# Editing a minibinder against a YokE-like PH domain-containing protein

The target is a YokE-like PH domain-containing protein from Cystobacterineae, possibly a single domain of it.

Target sequence: MIRLSAQQKVQRLLRVFTRGGGPGERTRSFEDFPVEVQGQLLELARLREGELPVLACVLEEARWVLLTTNRVVIRRVEGVREVDWGELKDATTDGLHVDAALASGARGKLALNRLKLVRHEGEAVELELEAGPPFFGMWNALKAVASPHSPNWTQ

Starting binder sequence: MSRRGLSREERENREFQRILRRAKRRARRRGFTRNQASDAIAGAIFWSDDLEALKRELRRRIR

Co-folded model of the target and the binder:
């Protein structure tokens, strides 16, 4: 079993995110957000000891997704949810969403903005993300963490 | 639609949709779940700049 340090997890997630599509207007490495936005996310996420924030997609003040070294934290109007990396089985597209987006042609890929986080147990958790290259970057990062045979992230 | 009536854009979209239907059928034959097929298609489209590249990416991802 290979253990990753928190800083190694940060570097790996950012590398995979950048390779997959990279930043956009609302999706960036955590350090690239204004300090005020950083503070707002941290207040609600309540990071654990040794946990580092990595990436966020901030659509609105009450609608954001924060990836950390340990979990994804999701802010919606109804509240805050989280999915620990150990709970995560897959990050996948929804076939109906993909079909609808592509009905008029390949350009519809730029409208894809929803993922499902499949858990080992429980209901899938839907993410709403910034469309375009940042969507694919975030998806790539979540896929890398969700590998069912990679225990490195669950420690 | 008449034989003369299809624009270049319409012909390209028809071919695009044909390629996607083929990929979905192939994925089912290879035992892909619906989500796995959707993921393969979305990924292939993102990394492809034209229909020939799309066919190559789909074959690579749905083996």
């Amino acid at each position: 079993m290979i253990r990753l340090s928190a800083q190694q997890k940060v570097q790996r997630l950012l590398r995979v995110f950048t390779r997959g599509g990279g930043p956009g207007e609302r999706t960036r490495s955590f350090e690239d957000f204004p300090v005020e936005v950083q503070g707002q996310l941290l207040e609600l996420a309540r990071l654990r000891e040794g946990e580092l924030p990595v990436l966020a997609c901030v659509l609105e003040e009450a609608r954001w997704v924060l990836l950390t070294t340990n979990r994804v934290v999701i802010r919606r109007v109804e509240g805050v949810r989280e999915v620990d990396w150990g709970e995560l089985k897959d990050a996948t597209t929804d076939g109906l969403h993909v079909d609808a987006a592509l009905a008029s042609g390949a350009r519809g890929k730029l409208a894809l903005n929803r993922l499902k986080l499949v858990r080992h147990e429980g209901e899938a958790v839907e993410l709403e993300l910034e469309a375009g290259p940042p969507f694919f970057g975030m998806w790539n990062a979540l896929k890398a963490v969700a590998s069912p045979h990679s225990p490195n992230w669950t420690q | 639609m008449s034989r003369r009536g299809l624009s270049r854009e319409e012909r390209e979209n028809r071919e695009f949709q044909r390629i996607l239907r083929r990929a979905k059928r192939r994925a089912r034959r290879r035992g892909f779940t619906r989500n796995q097929a959707s993921d393969a298609i979305a990924g292939a489209i993102f990394w492809s700049d034209d229909l020939e590249a799309l066919k190559r990416e789909l074959r690579r991802r749905i083996r």

Every structure and every effect on binding below is a computational prediction, not a measurement.

## Candidate 1: Q17Y

Gln17, in the binder's first helix, hydrogen-bonds to the backbone of target Leu102 and Ala103. Is Q17Y predicted to improve binding, or is it a liability?

Result: It is a large predicted liability, so the starting design remains the baseline. The variant cannot be placed reliably on the target. A rigid ring probably cannot reproduce the glutamine amide's backbone bonds.

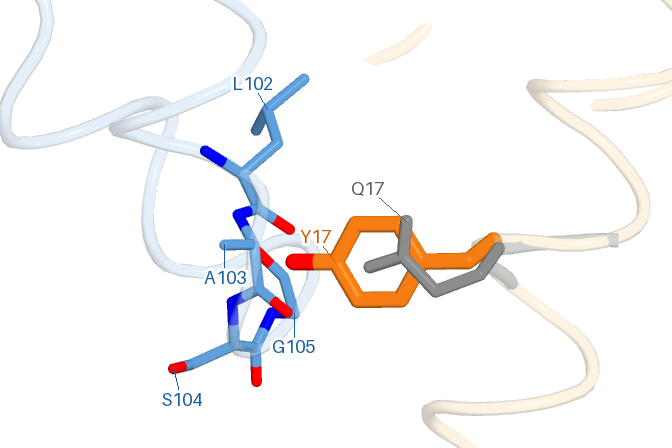
Q17Y, with the old side chain gray, the new one orange, and target Leu102 and Ala103 among the residues in blue. Each close-up shows one of several predicted models, with close polar atoms joined by dashes; the text goes by what most predictions agree on, which may be fewer bonds.

## Candidate 2: S38Y

Ser38, in the binder's second helix, hydrogen-bonds to target Thr93. If we swap in S38Y, does the modelled binder hold on any differently?

Result: Yes, it is predicted to hold on better, and S38Y joins the baseline. Tyr38 lies against target Gly95, Val98 and Asp99 and hydrogen-bonds to Asp99. This longer reach apparently outweighs losing the serine's bond and a backbone bond from binder Asp39, both to Thr93.

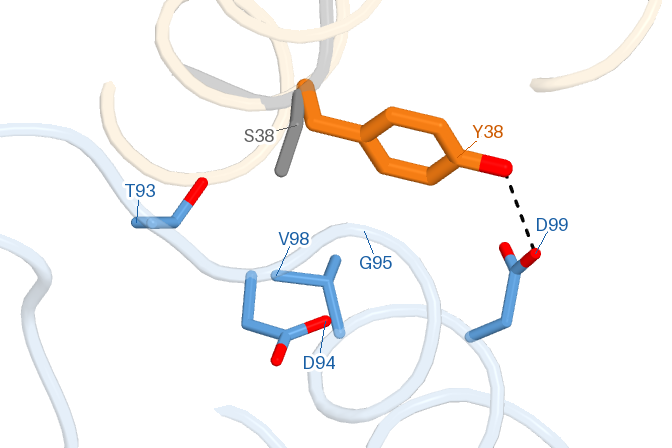
S38Y beside target Thr93, Gly95, Val98 and Asp99.

## Candidate 3: Y38L

Binder Tyr38 covers target Gly95 and Val98 and bonds to Asp99. Is Y38L expected to be affinity-enhancing, affinity-reducing or affinity-neutral?

Result: Strongly affinity-reducing in the prediction, so Tyr38 stays. No dependable bound arrangement emerges. Leucine lacks both the flat ring and the hydroxyl, and either loss could matter.

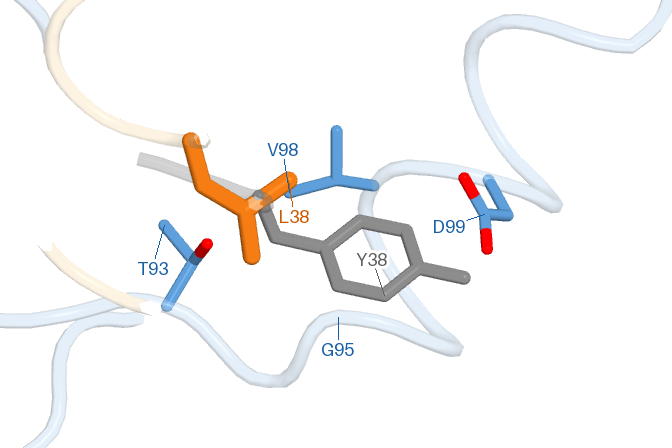
Y38L beside target Gly95, Val98 and Asp99.

## Candidate 4: N13T and Q17W

In the binder's first helix, Asn13 touches target Ser104 and bonds to the backbone of Ala103 and Gly105. Binder Gln17 bonds to the target backbone at Leu102 and Ala103. How should N13T with Q17W rank against the baseline?

Result: Far below it in predicted binding, and neither edit is kept. The binder's placement becomes uncertain. Removing two backbone-binding amides is a plausible cause, though their effects cannot be separated.

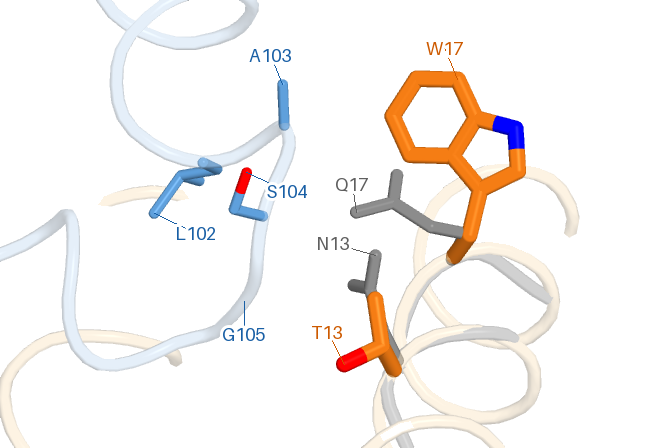
N13T and Q17W beside target Leu102 through Gly105.

## Candidate 5: I45M and F46I

In the binder's second helix, Ile45 meets target Leu102, Ala106 and Lys109, while neighbouring Phe46 meets target Gly20, Gly21, Pro133 and Phe136. Would I45M with F46I help or hurt the interaction?

Result: The pair is predicted to hurt greatly and is dropped. Met45 loses Leu102, and Ile46 retains only Phe136, also losing this position's backbone bond to Lys109. Thinner packing at either position may be responsible.

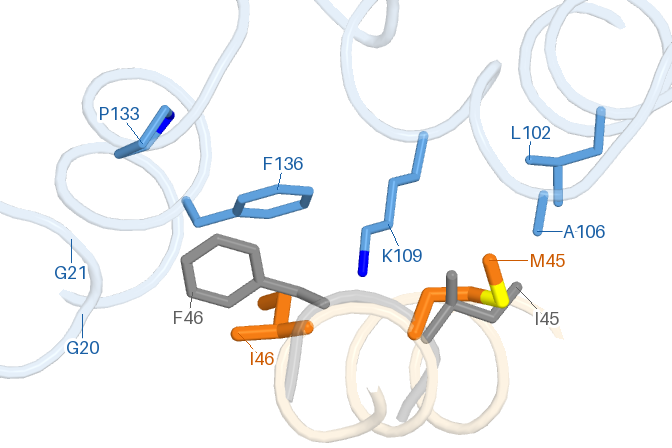
I45M and F46I with target Leu102, Lys109, Pro133 and Phe136.

## Candidate 6: W47E

Trp47, at the end of the binder's second helix, rests on target Arg19 and Gly20. Does W47E improve predicted binding, or is it a liability?

Result: Neither; it is computed to be about neutral, and the baseline keeps Trp47. Glu47 makes no steady target contact, which suggests that the tryptophan's contacts contribute little.

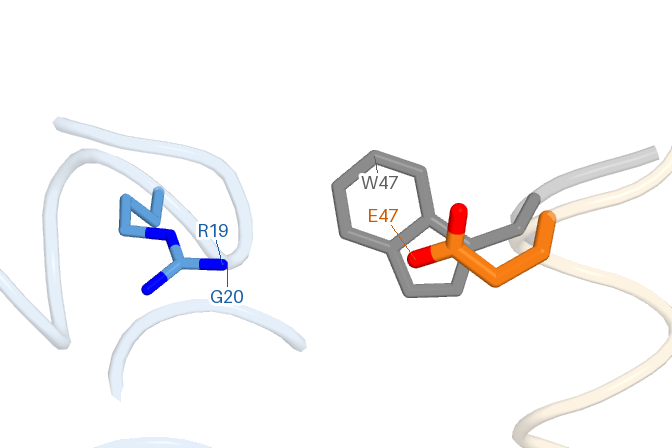
W47E near target Arg19 and Gly20.

## Candidate 7: L20Y

Leu20, in the binder's first helix, only grazes target Leu102. With L20Y swapped in, does the modelled hold change?

Result: Yes, the predicted hold is much weaker, so Leu20 stays. Tyr20 contacts Leu102 and hydrogen-bonds to target Asp99, but binder Asn13 loses target Ala103 and Ser104. The larger ring may nudge the first helix out of position.

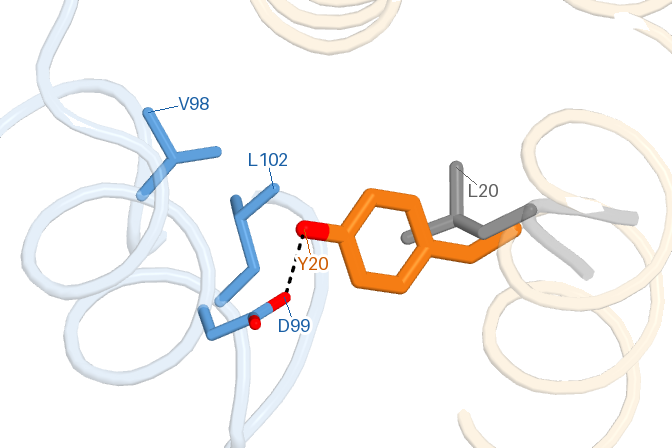
L20Y beside target Val98, Asp99 and Leu102.

## Candidate 8: F46Y

Binder Phe46 touches target Gly20, Gly21, Pro133 and Phe136, and its backbone bonds to target Lys109. Would you categorise F46Y as enhancing, reducing or neutral for predicted affinity?

Result: Enhancing, by prediction, and F46Y is carried forward. Tyr46 keeps Pro133, Phe136 and the Lys109 bond while leaving the glycines. No new hydrogen bond appears, so the contacts do not explain the gain.

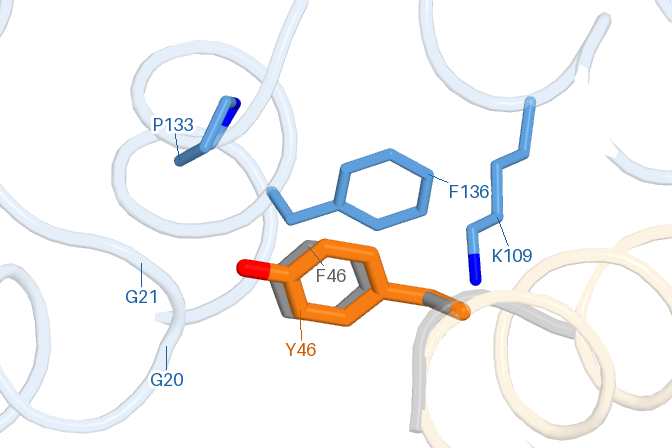
F46Y with target Gly20, Gly21, Lys109, Pro133 and Phe136.

## Candidate 9: Y46V

Binder Tyr46 sits against target Pro133 and Phe136, with its backbone bonded to target Lys109. Where should Y46V rank relative to the baseline?

Result: Far below it in computed binding, so Tyr46 remains. The variant finds no convincing position on the target. Valine is probably too short to cover the proline and phenylalanine as an aromatic ring does.

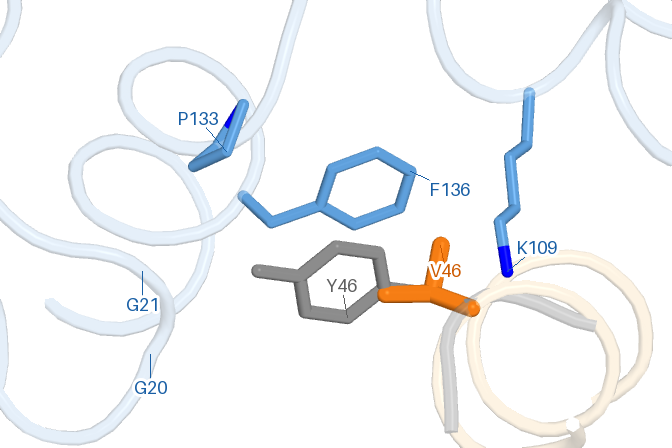
Y46V with target Lys109, Pro133 and Phe136.

## Candidate 10: Y38I

Binder Tyr38 spans target Gly95, Val98 and Asp99, hydrogen-bonding to the last. Would Y38I help or hurt the modelled interaction?

Result: It is predicted to hurt badly and is discarded. Ile38 keeps Gly95 and Val98 but loses Asp99, and binder Asn35 leaves target Thr92. Hydrophobic contact alone seems a poor substitute for tyrosine here.

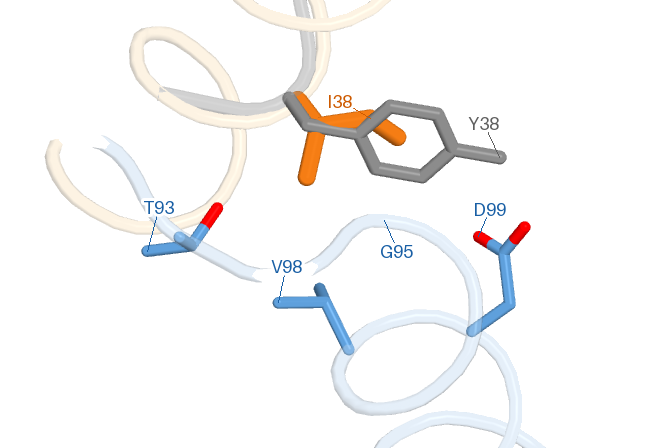
Y38I beside target Gly95, Val98 and Asp99.

## Candidate 11: I45W

Binder Ile45 nestles against target Leu102, Ala106 and Lys109. Is I45W expected to improve binding, or to be a liability?

Result: It is a large predicted liability, and the baseline stands. Trp45 keeps those partners and adds target Ala101, Gly108 and a bond to the Ala106 backbone. However, binder Asn13 loses its contacts with target Ala103, Ser104 and Gly105. The bulky ring may gain its contacts at the first helix's expense.

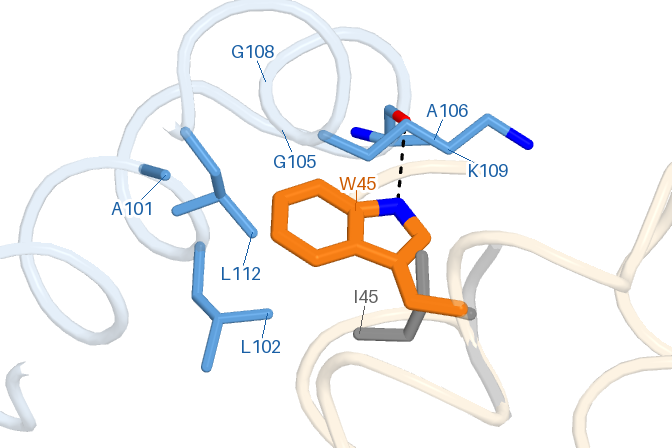
I45W among target Ala101, Leu102, Ala106, Gly108 and Lys109.

## Candidate 12: Y38L

With F46Y now in the baseline, binder Tyr38 still meets target Gly95, Val98 and Asp99. If we swap in Y38L here, does the binder hold on differently?

Result: Yes, it is predicted to lose much of its hold, so Tyr38 stays. Leu38 reaches only Gly95 and Val98. Binder Arg34 gains a salt bridge to Asp99, while binder Asn35 and Asp39 lose interactions with target Thr92. The bridge apparently cannot replace what tyrosine supplies.

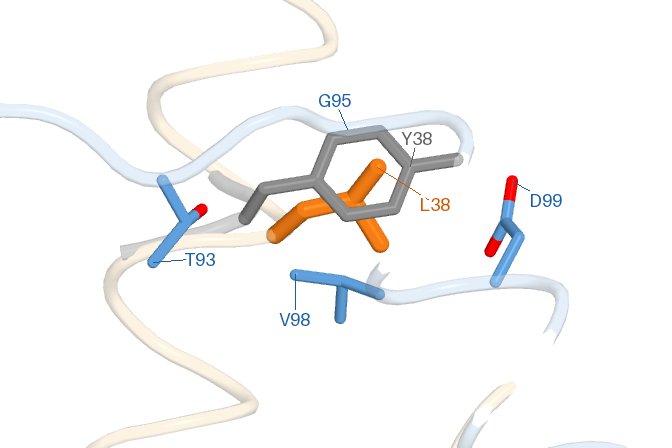
Y38L beside target Thr93, Gly95, Val98 and Asp99.

## Candidate 13: N35S and I45V

In the binder's second helix, Asn35 touches target Thr92, and binder Ile45 touches target Leu102, Ala106 and Lys109. Is N35S with I45V predicted to be affinity-enhancing, affinity-reducing or affinity-neutral?

Result: Strongly affinity-enhancing in the prediction, and both edits enter the baseline. Ser35 and Val45 keep the same partners, leaving the gain unexplained by contacts. Smaller side chains may fit more comfortably, but neither edit can be credited alone.

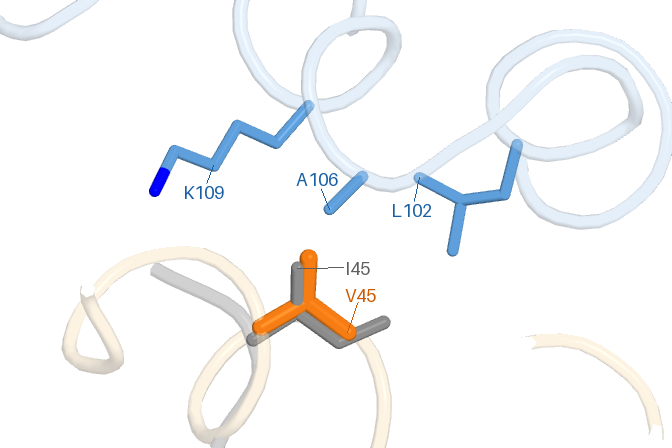
I45V beside target Leu102, Ala106 and Lys109.

## Candidate 14: Q17W and Y46V

Binder Gln17 bonds to the backbone of target Leu102 and Ala103, while binder Tyr46 lies against target Lys109, Pro133 and Phe136. How should Q17W with Y46V rank against the baseline?

Result: Far below it in predicted binding, and both edits are dropped. No trustworthy complex emerges. Y46V was already damaging alone and could account for this, so the role of Q17W is unclear.

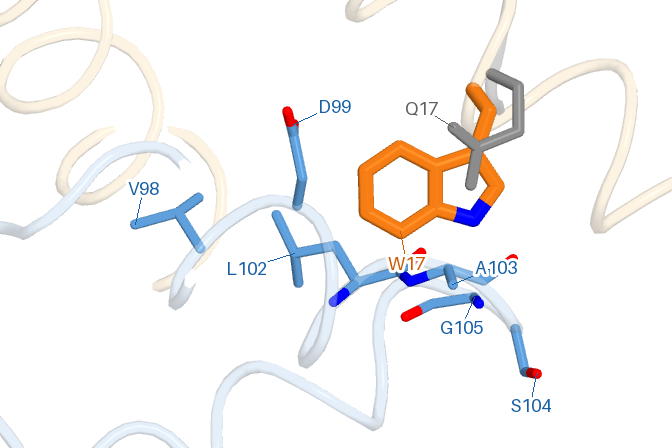
Q17W beside target Leu102, Ala103, Ser104 and Gly105.

## Candidate 15: L20H

Binder Leu20 makes only glancing contact with target Leu102. Would L20H help or hurt the interaction?

Result: It is predicted to hurt, and Leu20 stays. His20 merely brushes target Asp99 and Leu102, and binder Asn13 loses its bond to target Ala103. As with tyrosine, a ring here may unsettle the first helix.

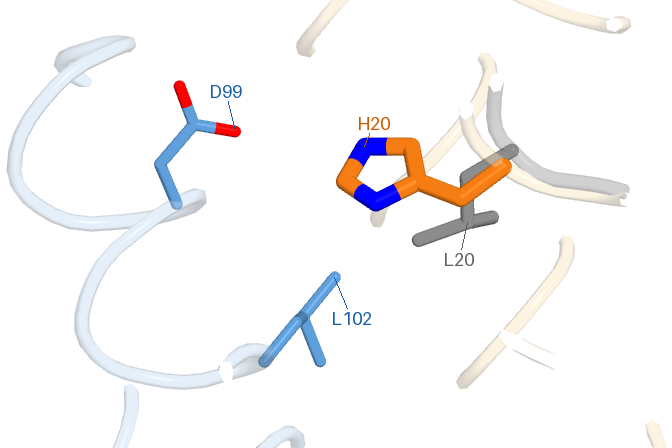
L20H near target Asp99 and Leu102.

## Candidate 16: D39Q and V45Y

Binder Asp39, in the second helix, touches target Thr92 and Trp139, bonds to Thr93 and forms a salt bridge with Lys143, though it lies near the target's like-charged Asp90. Binder Val45 meets target Leu102, Ala106 and Lys109. Does D39Q with V45Y improve predicted binding, or is it a liability?

Result: It is a large predicted liability, and neither edit is kept. Gln39 touches Trp139 and Lys143 but loses the salt bridge and the Thr93 bonds. Tyr45 trades Ala106 for target Gly108 and Leu112 and adds bonds to the target backbone, while binder Asn13 and Gln17 lose some of theirs. Lost charge, added bulk or both could be responsible.

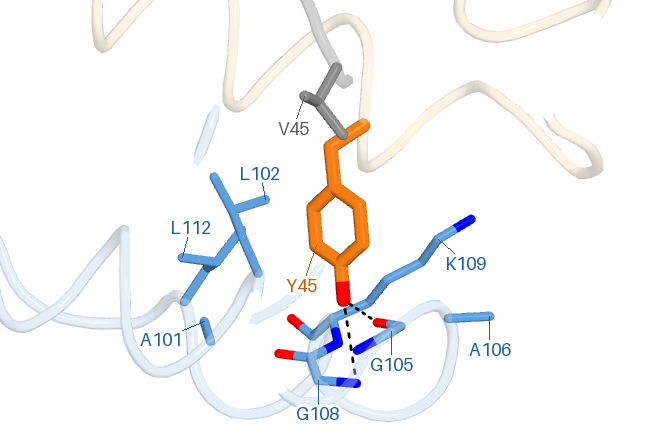
V45Y among target Leu102, Ala106, Gly108, Lys109 and Leu112.

## What this target wants from a binder

The best design is candidate 13, which carries N35S, S38Y, I45V and F46Y and is predicted to bind far better than the start.

Final sequence: MSRRGLSREERENREFQRILRRAKRRARRRGFTRSQAYDAIAGAVYWSDDLEALKRELRRRIR

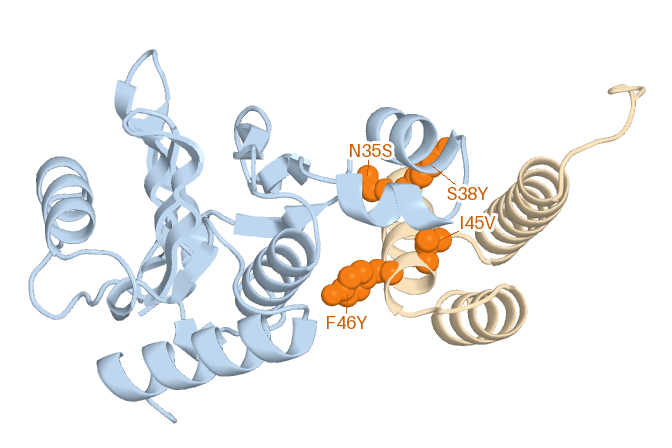
The final complex, with the target pale blue, the binder pale orange and the side chains changed by N35S, S38Y, I45V and F46Y as orange spheres.

On the binder's second helix, the predictions favour tyrosine at 38, covering target Gly95 and Val98 and bonding to Asp99. They also favour an aromatic ring at 46, preferably tyrosine, against target Pro133 and Phe136. Compact Ser35 and Val45 are favoured as a pair. Binder Asp39 appears well suited to target Thr93 and Lys143, though it is never edited alone, while position 47 tolerates glutamate.

On the first helix, the predictions favour keeping the amides of Gln17 and, less certainly, Asn13, which bond to the target backbone between Leu102 and Gly105. Binder Phe16 and Ala42 add packing, and binder Lys24 pairs with target Asp99, but these three are untested.

The predictions disfavour aliphatic replacements for Tyr38, valine at 46, tryptophan at 45, and rings at 17 or 20. Extra contacts from a larger side chain seem a poor trade when they cost the first helix its bonds to the target backbone.